# Interface review of a minibinder against the ascorbate-specific PTS EIIA component

The target was the ascorbate-specific PTS system EIIA component from Corynebacterium.

Target sequence: MAELALPLHRIVVGSHTEWSHAVRSCLSLLEKDGLITSTYSNAVITSIKSGEGLYMDLGYEVLLAHTRPEQGSLGVGLALTVLDSPVLLNGDQRHPIRQIWGLCALDSHSHQELMANFAKVLMNEAIRQKISQATSATEIHDLISQA

Starting binder sequence: MIEEVFDKFFNDALEFLSKNNLTIEEAIKEFEKFIKKYSGYGLTESEKKEALILYKIAYIFVKFSQ

Predicted structure:
């Protein structure tokens, strides 16, 4: 399950001081695998800048970075970037983010299936906290595989 | 028990949000009334926060489908 949607090479632990660079860095993991275009990534960032995309802040410092497939999705998958310090969406103290989950899908069915699996991880408070505290991609991948 | 409650909650949220074309701000305001329907299950504050996450996910599902 997790290996098909979130393989080890799409999990990164890193540092960023600027939210848009952090989001683009996470989405670049999907770009490198040919799952989204740079237009898709631009649409996500533009949406957050405008305020229309702030709903993607799910709380608990978790961002679900996505947009509609017609804006440049080429496949189905997830990427995860975990930050050692939170970034603030639009510099706004109300929107601290530590976990950036990039998501792309091709249709409503694959979108729903991917979101359901993501929700299982997010709903587990212990797993969510351990992911935020993790220092390696392998550690995170193991945690998610156990979920 | 709690897993079944969250499954019911998620499906109820999908139905509610599908029938009511709300902005995200309006939907969040409605969450407070929505969660009260589940007061009989004795949800902890942590579980109510998890329910809010599920509710936001349901909102995303509805908007992606529209």
């Amino acid at each position: 399950m997790a290996e098909l949607a979130l393989p080890l090479h799409r999990i990164v632990v890193g540092s960023h001081t600027e939210w848009s660079h952090a989001v683009r860095s996470c989405l670049s993991l999907l770009e490198k695998d040919g799952l989204i275009t740079s237009t898709y990534s631009n649409a996500v960032i533009t949406s957050i800048k405008s305020g229309e995309g702030l709903y993607m802040d799910l709380g608990y410092e978790v961002l679900l970075a996505h947009t509609r497939p017609e804006q440049g999705s080429l496949g189905v998958g997830l990427a995860l970037t975990v930050l050692d310090s939170p970034v603030l969406l639009n510099g706004d103290q109300r929107h601290p983010i530590r976990q950036i989950w990039g998501l792309c899908a091709l249709d409503s069915h694959s979108h729903q299936e991917l979101m359901a699996n993501f929700a299982k991880v997010l709903m587990n408070e212990a797993i969510r906290q351990k992911i935020s505290q993790a220092t390696s991609a392998t550690e995170i991948h193991d945690l998610i595989s156990q979920a | 028990m709690i897993e079944e409650v969250f499954d019911k909650f998620f499906n109820d949220a999908l139905e509610f949000l599908s029938k009511n074309n709300l902005t995200i701000e309006e939907a969040i305001k409605e969450f407070e009334k929505f969660i009260k329907k589940y007061s009989g299950y004795g949800l902890t504050e942590s579980e109510k926060k998890e329910a809010l996450i599920l509710y936001k996910i349901a909102y995303i599902f509805v908007k992606f489908s529209q």

All structures and outcomes here were computed by a predictive model, not measured in an assay.

## Binder helix 3 and its neighbours

The first mutant changed the binder's F to Y at position 6 and S to K at position 46. F6, in helix 1, had rested against target M123, and S46, in helix 3, had hydrogen-bonded to target E125. The pair was predicted to be neutral, so the starting sequence remained the working design. Neither new residue held a steady contact, suggesting that the original contacts were dispensable here.

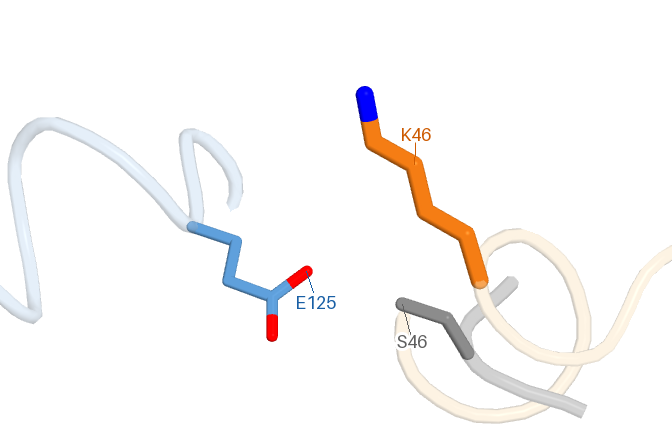
S to K at position 46 beside target E125, with the old side chain gray, the new one orange and the target blue. These views use one predicted model apiece and draw its polar contacts as dashes; the text counts only contacts that most of the models share.

Next came F to L at position 6, F to Y at position 10 and K to I at position 56. F6 had touched target M123, F10 had no steady partner, and K56 had hydrogen-bonded to the backbone of target D57 while lying against target L58. This mutant was predicted to bind worse and was dropped. The model could not place it reliably. Isoleucine cannot make the lysine's side-chain hydrogen bond, a possible cause that was not isolated.

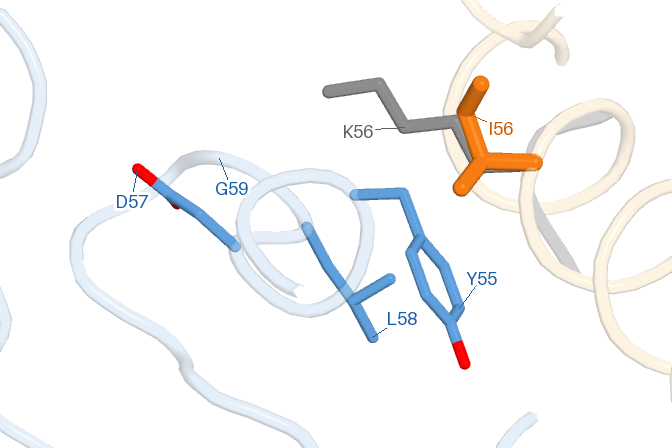
K to I at position 56, laid onto the earlier design's pose, near target Y55, D57, L58 and G59.

K to N at position 49 was paired with F to K at position 61. K49 had leaned on target Y60, and F61 on target H111 and Q112. Predicted binding was about unchanged, and neither substitution was kept. Both new residues retained those partners and K61 also reached target M115, so an aromatic ring seemed unnecessary at 61.

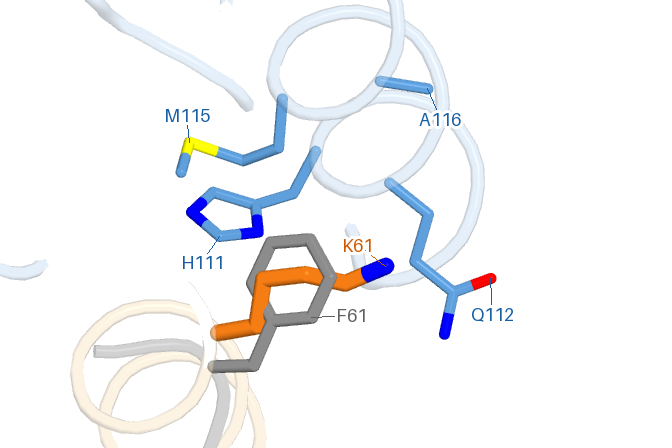
F to K at position 61, with target H111, Q112, M115 and A116.

Another mutant combined K to E at position 36, S to K at position 46, and F to L at positions 61 and 64. K36, in helix 2, had no steady contact. On the target, S46 had bonded to E125, F61 had met H111 and Q112, and F64 had met P69, S108 and H111. The result was a better predicted binder and became the working design.

E36 stayed unengaged, while K46 now formed a salt bridge with target E125. L61 added target M115, and binder L64 lay against target H66, R68 and H111. Charge pairing and smaller hydrophobic side chains may both have helped, although the same lysine had found no partner in the first mutant.

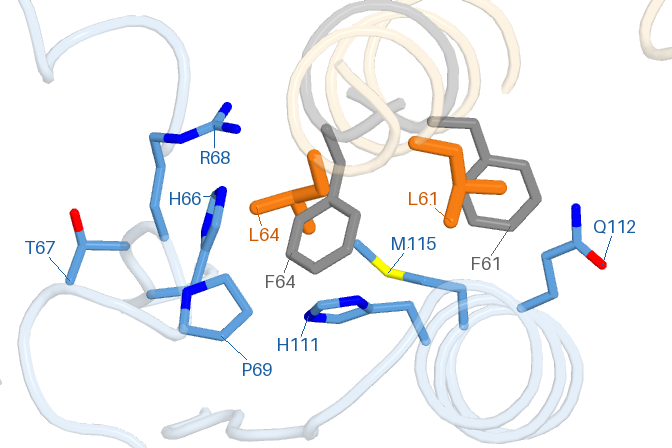
F to L at positions 61 and 64, with target H66, R68, P69, H111, Q112 and M115.

I to Y at position 57 came with L to F at position 61 and L to V at position 64. I57 had sat against target M115, F118 and A119, while the leucines held the contacts just described. By the model, this mutant was less likely to bind, and it was set aside. Y57 added target L64 and L122 and a hydrogen bond to the target M115 backbone, but F61 lost target H111 and V64 lost target R68. Those losses, or crowding by the tyrosine, may have outweighed the gains.

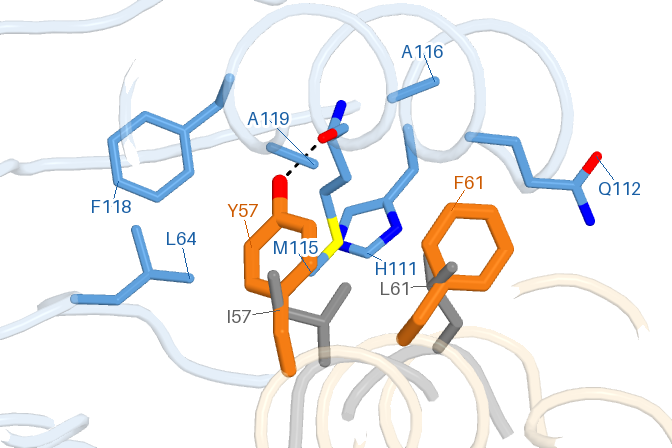
I to Y at position 57 and L to F at position 61, with target L64, H111, Q112, M115, F118 and A119.

The following mutant carried E to Q at position 50 and K to L at position 56. E50 had touched target M123, and K56 had engaged target D57 and L58. It was predicted to be strongly deleterious and was discarded. No dependable binding geometry emerged, and suspicion again fell on losing the lysine's hydrogen bond, though Q50 could have contributed.

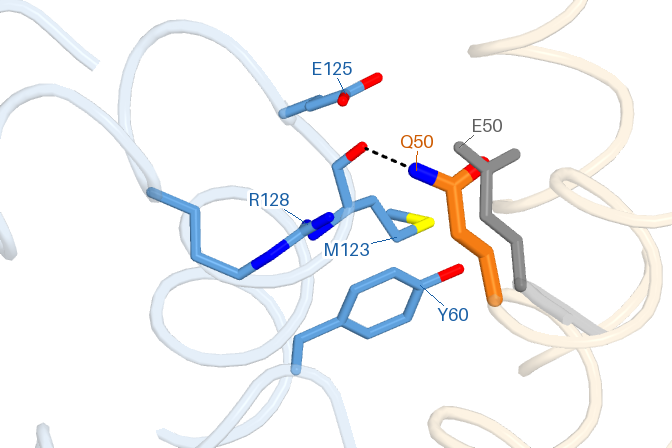
E to Q at position 50, near target Y60, M123, E125 and R128.

## The target helix around H111 and M115

F to V at position 6 and L to N at position 61 altered residues that had touched, respectively, target M123 and target H111, Q112 and M115. The mutant was about as likely to bind, by the model, and the working design stood. V6 lost its contact, whereas N61 kept the leucine's partners and hydrogen-bonded to target H111. The partly polar surroundings probably accommodated an amide.

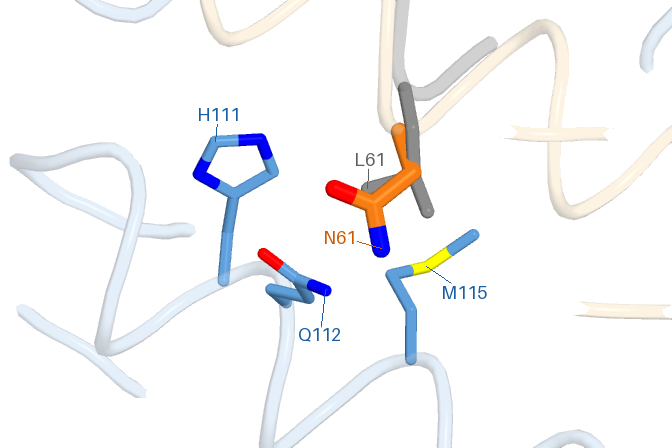
L to N at position 61, with target H111, Q112 and M115.

F to Y at position 10, which had no steady contact, was then combined with L to V at position 61, which faced that same target patch. This was predicted to be neutral and was not adopted. Y10 found no partner, and V61 touched target Q112 and M115 and made a backbone hydrogen bond to target H111. Position 61 appeared tolerant of both size and polarity.

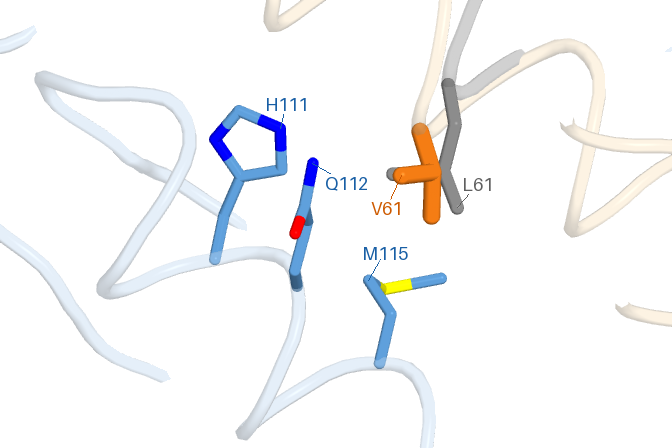
L to V at position 61, with target H111, Q112 and M115.

## The target loop from D57 to Y60 and nearby E125

K to I at position 56 was tried with S to A at position 65. K56 had held the target's D57 backbone and L58, while S65 had only grazed target S108. A far poorer predicted binder resulted, and it was rejected. Like the earlier mutants lacking K56, it could not be docked with confidence. Each carried other substitutions, but the pattern suggested that this loop needed the lysine's amino group as well as hydrocarbon contact.

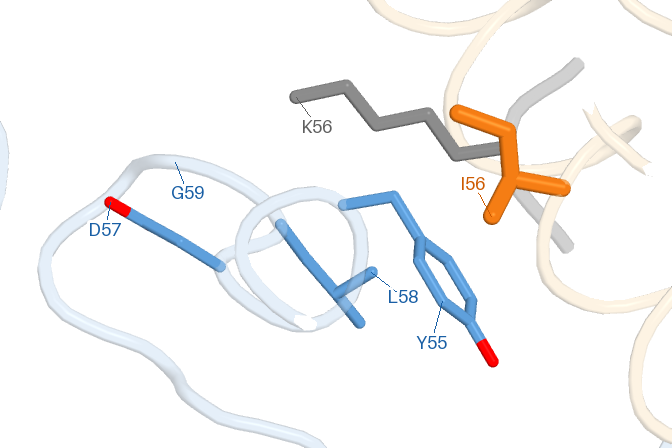
K to I at position 56, with target Y55, D57, L58 and G59.

The next substitutions were K to L at position 49, E to M at position 50 and Q to L at position 66. K49 had brushed target Y60, E50 had touched target M123, and the terminal Q66 had made a backbone hydrogen bond to target R68. Together they were predicted to be deleterious and were not retained. L49 still only brushed target Y60 and M50 added target L122, but binder positions 63 and 66 both lost their bonds to target R68. Loosening that end plausibly cost more than methionine supplied.

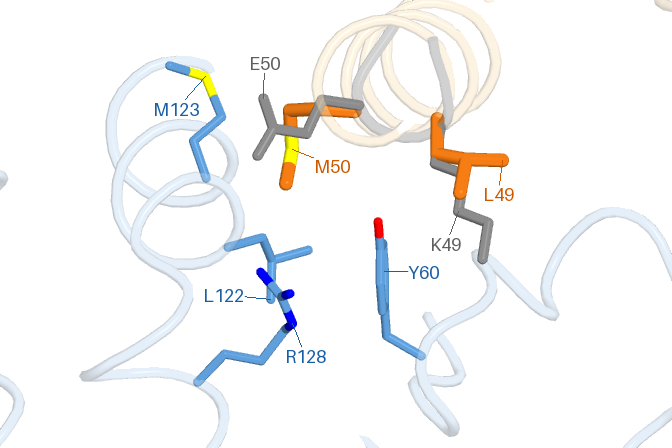
E to M at position 50 and K to L at position 49, with target Y60, L122, M123 and R128.

K to N at position 46 accompanied S to G at position 65. K46 had formed the salt bridge with target E125, and S65 had lightly touched target S108. The mutant was predicted to bind worse, leaving the working design unchanged. N46 merely skimmed target Y60, and G65 kept its faint contact. The missing charge pair, or glycine's tendency to destabilize helices, could explain the result.

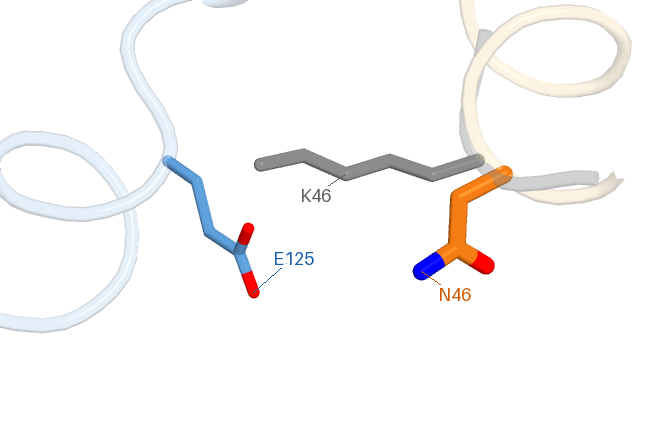
K to N at position 46, beside target E125.

F to Y at position 10 returned alongside I to L at position 53. F10 had remained unengaged, and I53 had lain against target Y60 and L122. This mutant was predicted to bind far better and became the working design. L53 kept those partners and added target L58 and M123. Elsewhere, binder Y59 gained target Y55 and binder I60 gained target L64. Because Y10 still had no steady contact and had appeared in a neutral mutant, leucine was the likelier cause. Branching farther from the backbone may have fitted it better between the target's loop and helix.

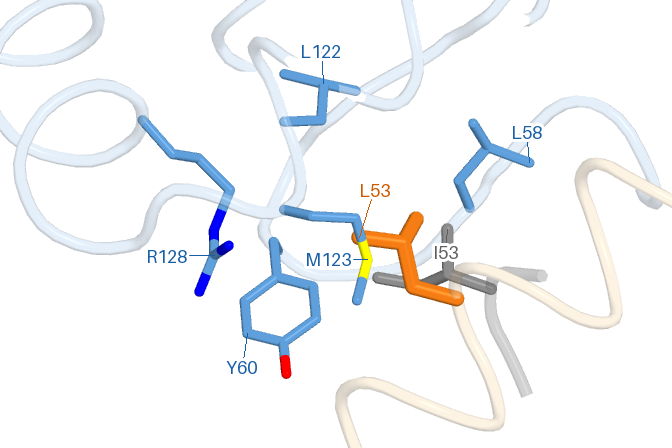
I to L at position 53, among target L58, Y60, L122, M123 and R128.

## The target surfaces around M123 and Y55

E to V at position 50 was combined with L to V at position 61. E50 had touched target M123 close to the like-charged target E125, and L61 had met target H111, Q112 and M115. The pair was predicted to be beneficial, and both were carried forward.

V50 contacted target Y60 and M123, while V61 touched target M115 and made a backbone hydrogen bond to target H111. Binder D7 gained a salt bridge with target K120, Y10 reached target A119, and K46 gained a backbone hydrogen bond to target Y60, although helix 3 gave up some contact with target M115 and M123. With V61 previously part of a neutral mutant, relief of charge repulsion at 50 seemed the better explanation.

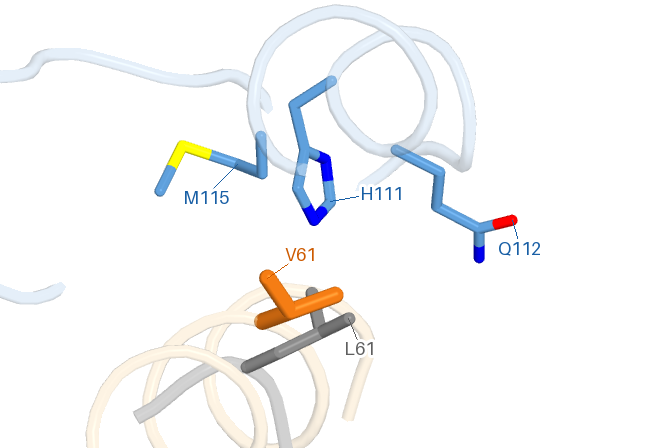
L to V at position 61, near target H111, Q112 and M115.

A further mutant had K to Y at position 46 and I to L at position 60. K46 had bonded to target Y60 and E125, and binder I60 had nestled against target Y55, L64 and H66. By the model it was much less likely to bind, and it was abandoned. Its placement was too uncertain to read contacts from. Either the loss of positive charge or a shape mismatch at 60 could have been responsible.

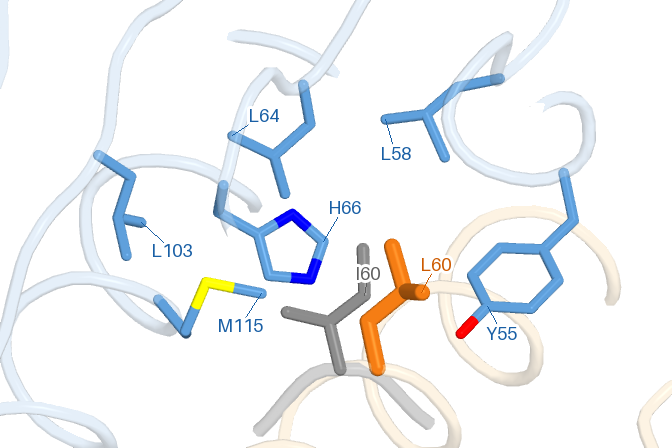
I to L at position 60, among target Y55, L58, L64, H66, L103 and M115.

F to Y at position 6, D to M at position 7 and I to A at position 24 were tested together. F6 had touched target M123, D7 had paired with target K120, and I24, in helix 2, had met target Y55. A better predicted binder emerged and took over as the working design. Y6 and A24 kept the same partners, while M7 lay along target K120 and M123. Nonpolar contact may have been worth more than the salt bridge, though no substitution was tested alone.

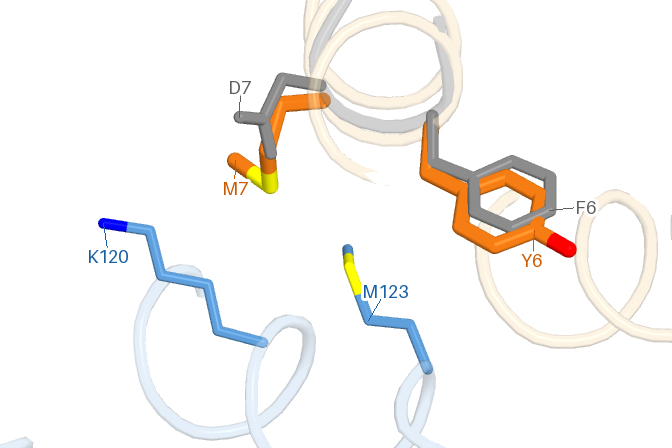
D to M at position 7 and F to Y at position 6, with target K120 and M123.

E to I at position 3 was joined by M to Q at position 7, K to D at position 46 and L to A at position 54. E3, M7 and L54 had all touched target M123, with M7 also on target K120 and L54 on target A119. K46 had bonded to target Y60 and E125. The combination was predicted to bind far worse and was not kept. I3, Q7 and A54 had no steady contacts, D46 only grazed target Y60, and Y10 lost target A116 and A119. Uncovering target M123 and placing an acid near target E125 probably outweighed new contacts elsewhere with target M115 and A119.

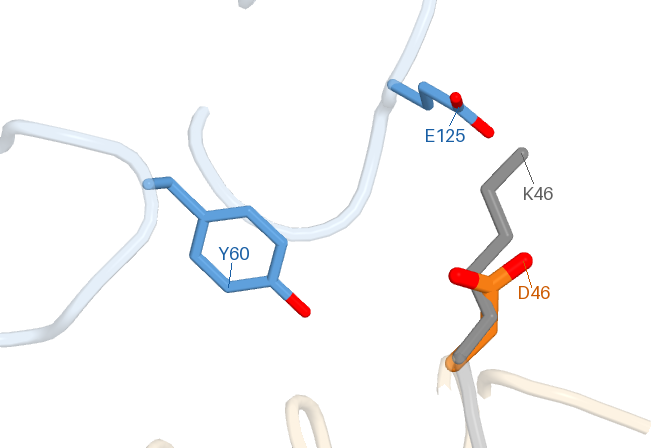
K to D at position 46, with target Y60 and E125.

## The interface as a whole

The best design was the mutant that introduced Y6, M7 and A24, a far better predicted binder than the start, with a confidently modelled interface. It also inherited Y10, E36, K46, V50, L53, V61 and L64.

Final binder sequence: MIEEVYMKFYNDALEFLSKNNLTAEEAIKEFEKFIEKYSGYGLTEKEKKVALLLYKIAYIVVKLSQ

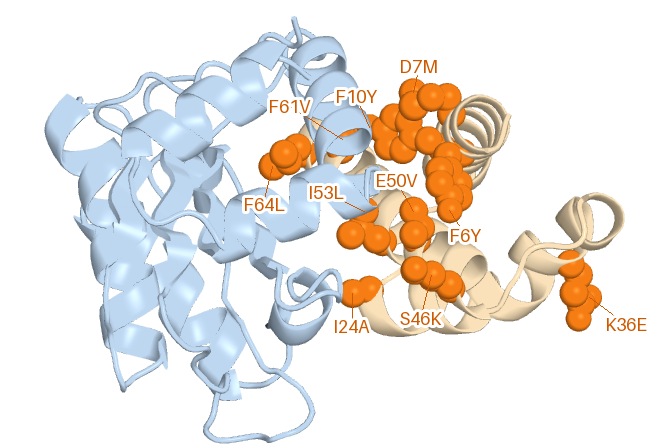
The final complex, with the target pale blue, the binder pale orange and side chains that differ from the start as orange spheres.

The predictions favored an aliphatic face on binder helix 3: V50 against target Y60 and M123, L53 against target L58 and L122, L54 and I57 around target A119, and I60 against target Y55, L64 and H66. Shape appeared to matter, since replacing isoleucine with leucine accompanied a large gain at 53 and a large loss at 60. From helix 1, the model favored Y6, M7 and Y10 covering the target helix from A116 to M123.

The favored polar anchors were K56 at the target D57 backbone, K46 beside target E125, and backbone hydrogen bonds from binder positions 63 and 66 to target R68. Position 61 accepted varied side chains, and leucine served at 64. Although every comparison involved several substitutions, the predictions argued against an aliphatic residue at 56, acids near target E125, a bulky ring at 57, a shortened side chain at 54, and changes that release the binder's C-terminus from target R68.